# Designing a minibinder against an integrating conjugative element protein

The starting design is a 65-residue minibinder that lays two helices against a bacterial integrating conjugative element protein.

Target: MKKHNKTWTRLIFLLCIISVALSKNSSAADFVYKKILLTQPINLVNIESYVNEILVVEPNFMIVKINKNTVIPGISLSPTKESDFIQRRVDIYFQDKQQLAHILKAGVDIFHKTKQKIVGRAFDAQIKQLEALGLTIFVGDNL

Starting binder: MKKRFVEKVFEEALERFNENLEKLAESDDEDNKELIKKYKEIIKQFAKRLKNDGITSEIIKKFLE

A model of the two together, with the target as the first chain:
């Protein structure tokens, strides 16, 4: 089936669903994942009107799925990617209070704590952050 | 009920923050008191923000008391 012999004469016509999908391959309906720091003065109810989905909520940030062309007035959006939100079962070992503070500030979900480790659930982005700080982490299967 | 998805998402987040706090407080912690206090304050500030933004929920009221 050939759609090009109709589309080039009827582009002012808004019924070209296929041409919209093809011509907008790089821009149309492209969603991206963005990090929003909640230290900014934003109205949290109004985020709903700008985002397609809320994937992560932590006390000091959230991750949203948003159209790449969308701007939230007065709000900085940081790039991120979907793979950063895959959660894993983790055992995170800490040697002192400073390392424990890093685990808690990273926002890891806590199942329980012993004197030497946190057992919990973490996103890959959190695991990378804590490994970069030198913590020893054992990663289980995807949850 | 007529809860917006945003309200549900934030209420579930508050419940999860509180569960993390409770599990941290129940462990055999010896020097977590400062971090627990700070985490409680962060949760309270988040709840205040939700209330100020117009989310009226019983769980939010619980954290503001």
């Amino acid at each position: 089936m050939k759609k090009h012999n109709k589309t080039w004469t009827r582009l002012i016509f808004l019924l070209c669903i296929i041409s919209v999908a093809l011509s907008k391959n790089s821009s149309a309906a492209d969603f991206v994942y963005k990090k929003i720091l909640l230290t900014q003065p934003i109205n949290l109810v109004n985020i709903e009107s700008y985002v397609n989905e809320i994937l992560v909520v932590e006390p000091n940030f959230m991750i949203v799925k948003i159209n790449k062309n969308t701007v939230i007035p007065g709000i900085s959006l940081s790039p991120t990617k979907e793979s950063d939100f895959i959660q894993r079962r983790v055992d995170i070992y800490f040697q002192d209070k400073q390392q424990l503070a890093h685990i808690l500030k990273a926002g890891v979900d806590i199942f329980h704590k012993t004197k030497q480790k946190i057992v919990g659930r973490a996103f890959d982005a959190q695991i990378k952050q804590l490994e970069a700080l030198g913590l020893t982490i054992f990663v289980g299967d995807n949850l | 009920m007529k809860k917006r998805f945003v309200e549900k998402v934030f209420e579930e987040a508050l419940e999860r923050f509180n569960e993390n706090l409770e599990k941290l407080a129940e462990s055999d912690d010896e020097d977590n008191k400062e971090l627990i206090k700070k985490y409680k304050e962060i949760i309270k500030q988040f709840a205040k923000r939700l209330k100020n933004d117009g989310i009226t929920s019983e769980i939010i009221k619980k954290f503001l008391e």

The binder's first helix runs along the target's Ile54, Val57 and Pro59, then makes polar contacts around Asp109. Its second helix reaches from the target's Leu104 to the loop containing Leu44. All structures and binding effects here are a model's predictions, presumably sensible but not measured. Mutations are always in the binder, and each variant is built on and compared with the current lead, initially the starting design.

1. What does R49Q do? Arg49, on the second helix, hydrogen-bonds to the target backbone at Leu38, Gln40 and Ile42 and leans on Leu44. The mutation is predicted to diminish binding. Glutamine touches Pro41 and Leu44 but keeps only the Ile42 bond, probably because it lacks arginine's reach and array of hydrogen-bond donors.

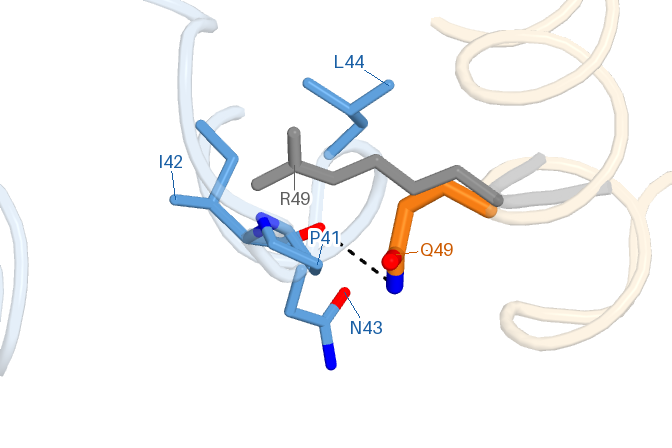
R49Q near target Pro41 and Leu44, with the old side chain gray, the new one orange and target residues blue. These views use one predicted model apiece and draw its polar contacts as dashes; the text follows the consensus of the predictions, so the two can differ.

2. How do F10L and F17A fare together? On the first helix, Phe10 contacts the target's Leu44, Val57 and Met62, while Phe17 covers Val57, Glu58 and Pro59. The pair is computed to be strongly unfavorable. The variant cannot be placed reliably on the target, suggesting that it has lost too much hydrophobic surface.

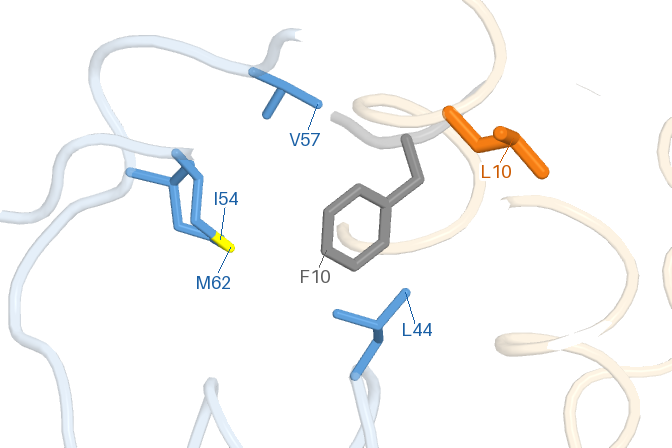
F10L, overlaid on the earlier pose, by target Leu44, Val57 and Met62.

3. What about K38F with I55F? Lys38, on the second helix, has no consistent target contact, and the loop residue Ile55 touches the target's Val45. This variant is predicted to boost binding and becomes the current lead. Phe38 settles against the target's Ala101, Leu104 and Lys105, and Phe55 spans Leu44 and Val45. Either ring could help by burying more nonpolar surface.

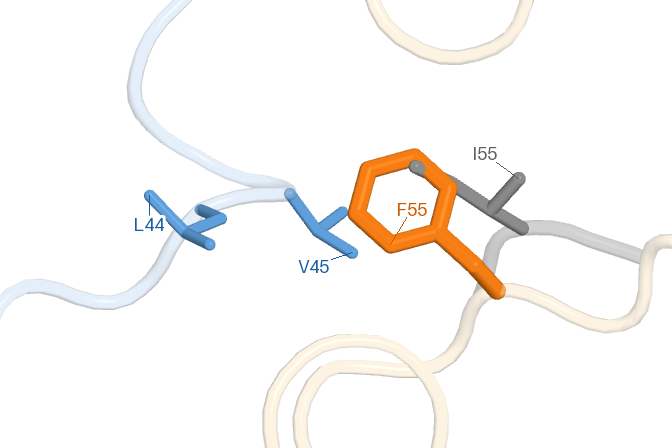
I55F beside target Leu44 and Val45.

4. What happens with V6L and A13V? In the first helix, Val6 rests on the target's Glu48 and Ala13 on Val57. Predicted binding falls sharply. Leu6 shifts to Leu44 and Val13 stays on Val57, while binder residues 9, 10 and 17 lose contacts. The added bulk may keep the helix from seating closely.

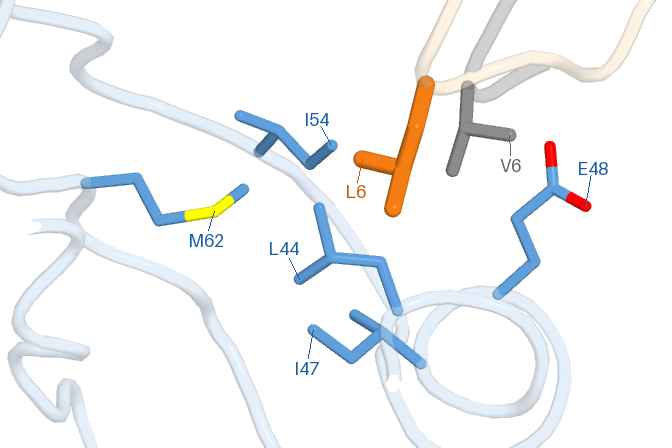
V6L among target Leu44, Glu48 and Ile54.

5. And V6L with F17M? This pairs the change facing the target's Glu48 with replacement of the ring over Val57, Glu58 and Pro59. The combination is computed to be unfavorable. Leu6 touches Val45 and Glu48, Met17 misses Val57, and the binder's Arg4 loses its salt bridge to Glu48. Either mutation could be disturbing the fit.

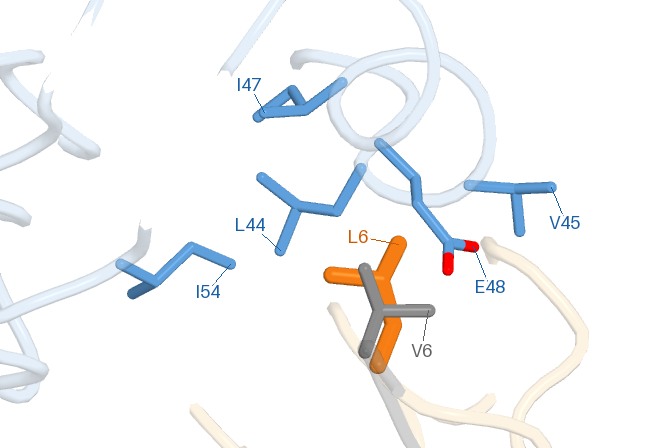
V6L near target Val45 and Glu48.

6. How does D53L play out? Asp53, late in the second helix, touches the target's Asn43 and hydrogen-bonds to the Leu44 backbone. Leucine here is predicted to diminish binding. It contacts Leu44 and Val45, but the binder's Phe55 loses both, so it seems to displace a neighbor while giving up a hydrogen bond.

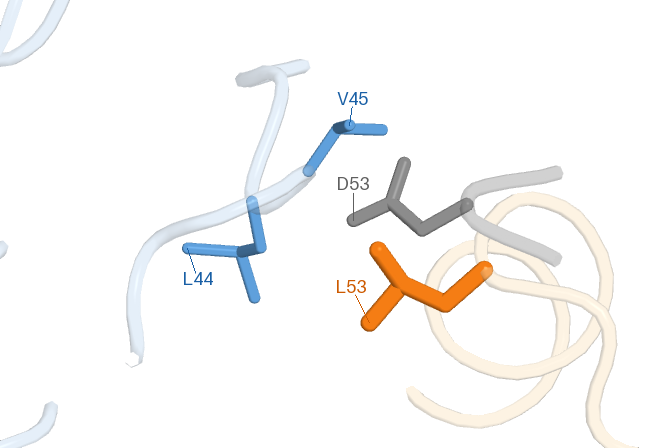
D53L next to target Leu44 and Val45.

7. What comes of V9A and N20V? Along the first helix, Val9 touches the target's Ile54, and Asn20 hydrogen-bonds to Asp109 and the Ile110 backbone. Predicted binding is essentially unchanged, and the current lead stays. Ala9 still reaches Ile54 and Val20 rests on Ile110. New contacts from the binder's Phe5 and Val6 may offset the lost polar interactions.

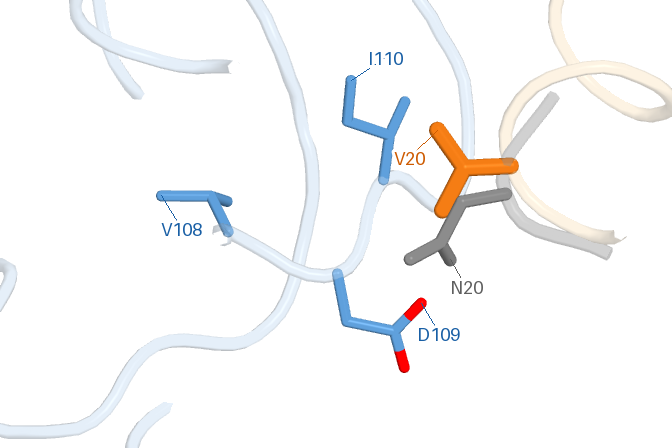
N20V by target Asp109 and Ile110.

8. What is the effect of F46Q? In the current lead, this second-helix ring lies against the target's Val57 and Pro59. The mutation is computed to be highly unfavorable. Glutamine hydrogen-bonds to the backbone of Glu58 and Pro59, but that apparently cannot repay the loss of aromatic packing on a hydrophobic patch.

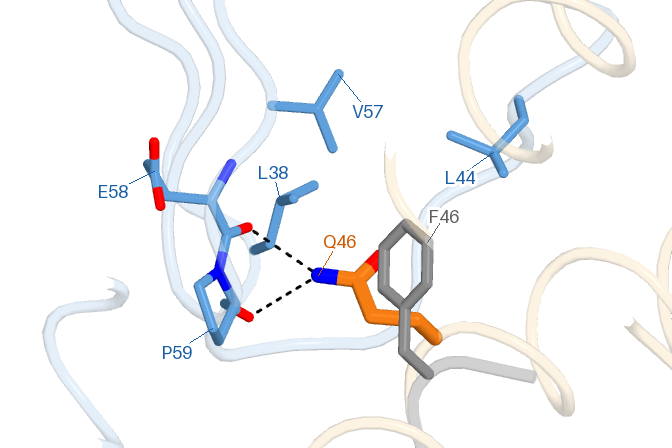
F46Q facing target Val57, Glu58 and Pro59.

9. Where do F17Y and R49I take the design? Phe17 covers the target's Val57 through Pro59, and Arg49 bonds to the backbone of the Leu38 loop. Together they are predicted to diminish binding. Tyr17 adds backbone hydrogen bonds at Val57 and Glu58, while Ile49 makes only nonpolar contact with Leu38 and Leu44. Losing arginine's bonds is a plausible cause, as with R49Q, though tyrosine may contribute.

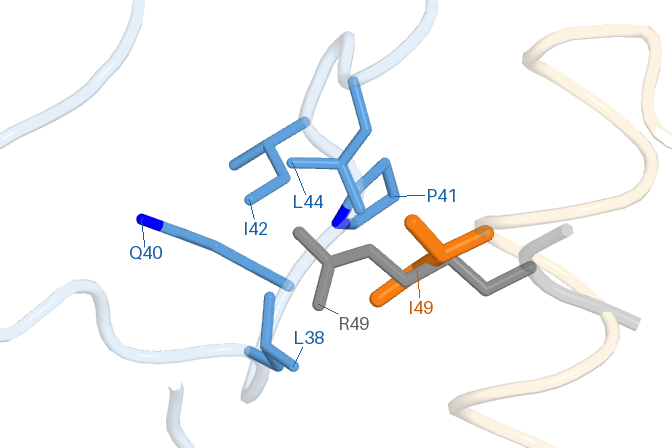
R49I near target Leu38 and Leu44.

10. How about F5I with F10L? Phe5 lies on the target's Glu48 and Ile54, and Phe10 on Leu44, Val57 and Met62. The computed effect is unfavorable. Ile5 only grazes Glu48, and Leu10 falls short of Met62. Both variants carrying F10L lose ground, hinting that this ring matters, although neither isolates it.

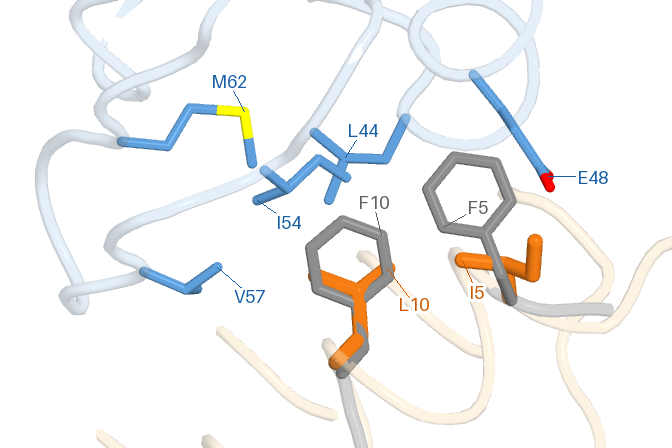
F10L and F5I by target Leu44, Glu48, Ile54, Val57 and Met62.

11. What follows from F5K and L35T? Phe5 contacts the target's Glu48 and Ile54, while Leu35, on the second helix, contacts Leu100, Leu104 and Lys113. The pair is predicted to boost binding and is carried forward. Lys5 hardly meets Glu48, and Thr35 keeps Leu100 and Lys113. The binder's Ser27 gains a hydrogen bond to the Lys113 backbone and Glu30 a salt bridge to Lys115, so the benefit may come from that loop settling closer.

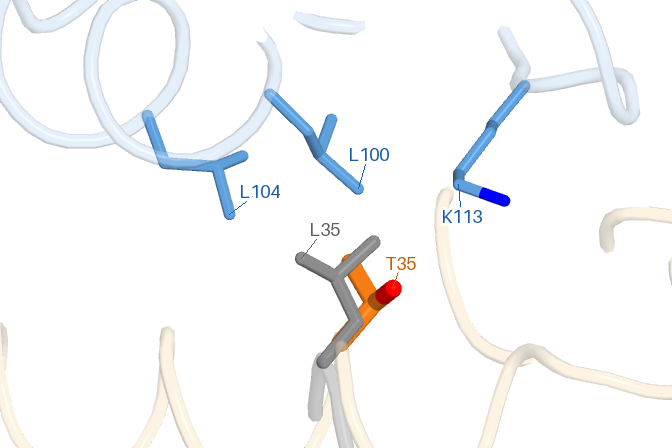
L35T among target Leu100, Leu104 and Lys113.

12. What do N32Y and Y39I bring? On the second helix, Asn32 hydrogen-bonds to the target's Lys113 and Tyr39 touches Leu104. The variant is predicted to diminish binding greatly. Both new residues keep the same partners, but Tyr32 makes no hydrogen bond, and the binder's Ser27 and Asp29 lose their polar links to Lys113. Disruption of that network is a likely cause.

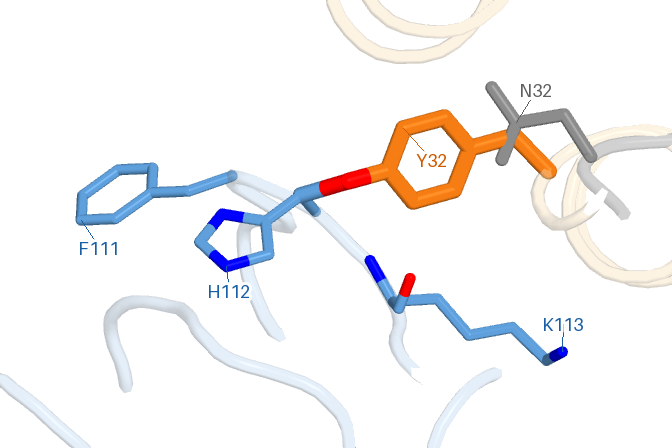
N32Y near target Phe111, His112 and Lys113.

13. What does V9L change? Val9 sits against the target's Ile54. The mutation is computed to be unfavorable. Leucine still touches Ile54, but farther away the binder's Ile42 leaves Pro59 and Arg49 loses a backbone bond. Since alanine appears tolerated in variant 7, extra bulk here may nudge the binder out of position.

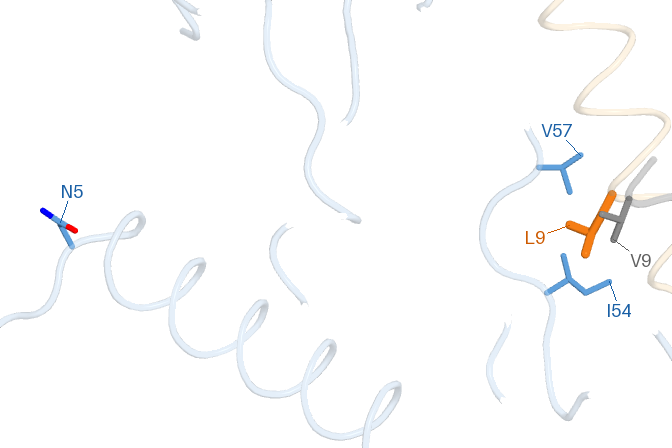
V9L beside target Ile54 and Val57.

14. How does D53M fare? Asp53 still touches the target's Asn43 and bonds to the Leu44 backbone. Methionine is predicted to boost binding, giving a new current lead. It rests on Leu44, and the binder's Met1 gains backbone hydrogen bonds with Glu48 and Val51. An unbranched, flexible chain may fit better than leucine, though D53L was tried on an earlier lead.

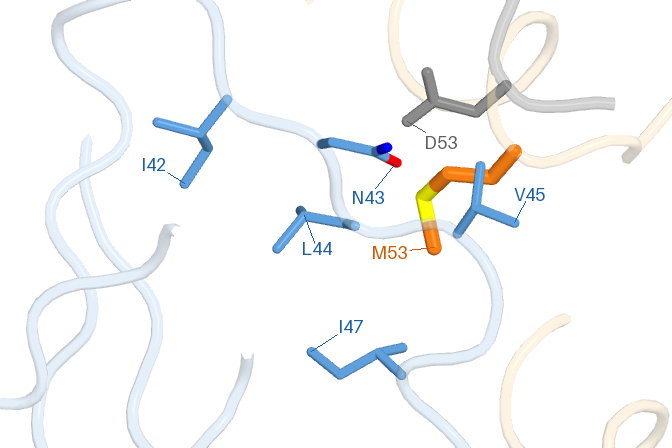
D53M near target Asn43, Leu44 and Val45.

15. What about M1E with E7Q? Met1 bonds backbone to backbone with the target's Glu48 and Val51 and also contacts Asn52 through Ile54, whereas Glu7 has no lasting partner. This pair is computed to be unfavorable. Neither new residue holds the target, although the binder's Lys2 takes over bonds to Glu48 and Val51. Glutamate probably suits this partly acidic patch less well than methionine.

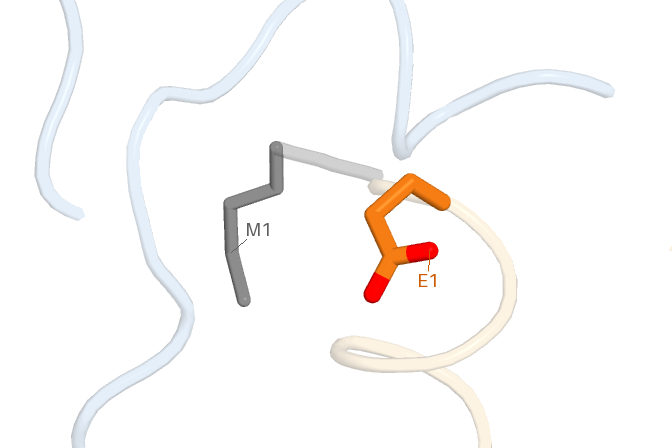
M1E, with no target residue close enough to draw.

16. What happens with A13V and E30D? Ala13 faces the target's Val57, and the loop residue Glu30 now lacks a steady contact. The model predicts a large drop in binding. Val13 remains on Val57, Asp30 just brushes Lys115, and the binder's Met1 loses its backbone bonds. Both large setbacks involving A13V include another mutation, but they suggest little room at position 13.

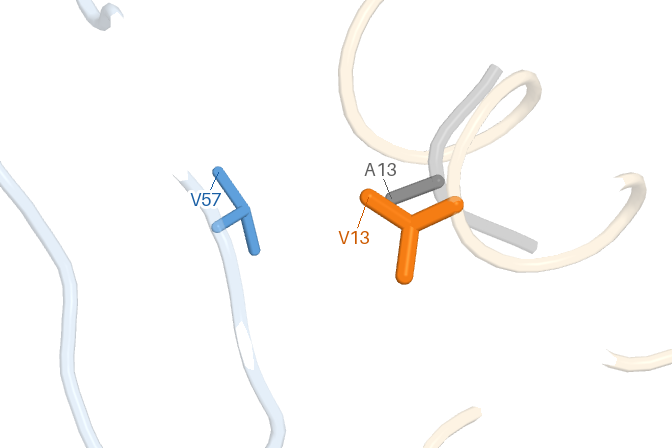
A13V opposite target Val57.

17. What does K2P do? Lys2, near the binder's tip, only skims the target's Glu48. The mutation is computed to be about neutral and is not kept. Proline makes similarly faint contact, so this side chain probably contributes little.

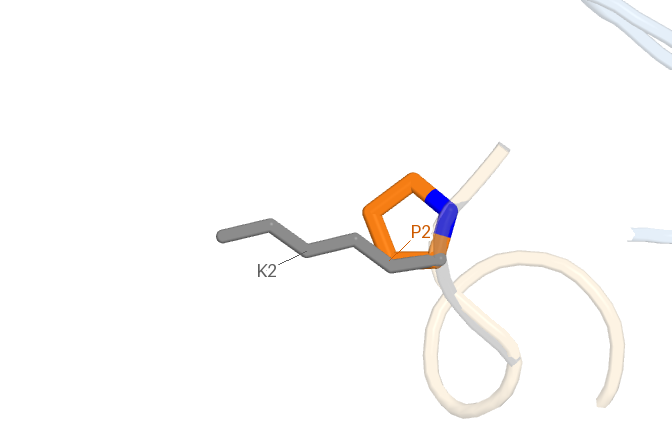
K2P, with no target residue near enough to show.

The best design overall is variant 14, carrying F5K, L35T, K38F, D53M and I55F. It is predicted to bind far better than the starting design, with a confidently modelled interface.

Final binder: MKKRKVEKVFEEALERFNENLEKLAESDDEDNKETIKFYKEIIKQFAKRLKNMGFTSEIIKKFLE

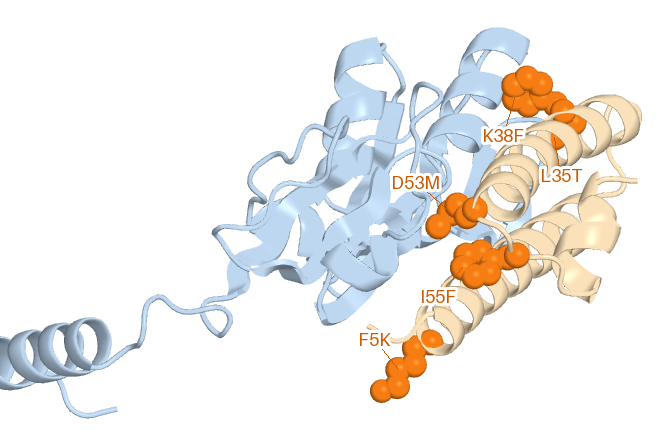
The final complex, with the target pale blue, the binder pale orange and mutated side chains as orange spheres.

The predictions favor a binder that covers the target's hydrophobic patch around Val57, Pro59 and Met62 with phenylalanines at positions 10, 17 and 46, the evidence being clearest for 46. Beside them, positions 6, 9 and 13 seem best kept small. Phe38 suits the target helix around Leu104, though its benefit is not separated from that of Phe55, which has no steady contact in the final model. Methionine is favored at binder position 53, against the target's Leu44, and probably at position 1, beside Val51.

Around the edges, the predictions favor polar partners: binder Arg49 for the target backbone near Leu38, and Ser27, Asp29 and Asn32 around the target's Lys113. The binder's Arg16 pairs with Glu58 and Asp109 in the final model, but is never varied. The changes to avoid are trading central aromatic packing for hydrogen bonds, shortening Arg49, crowding the first helix and disturbing the contacts around Lys113.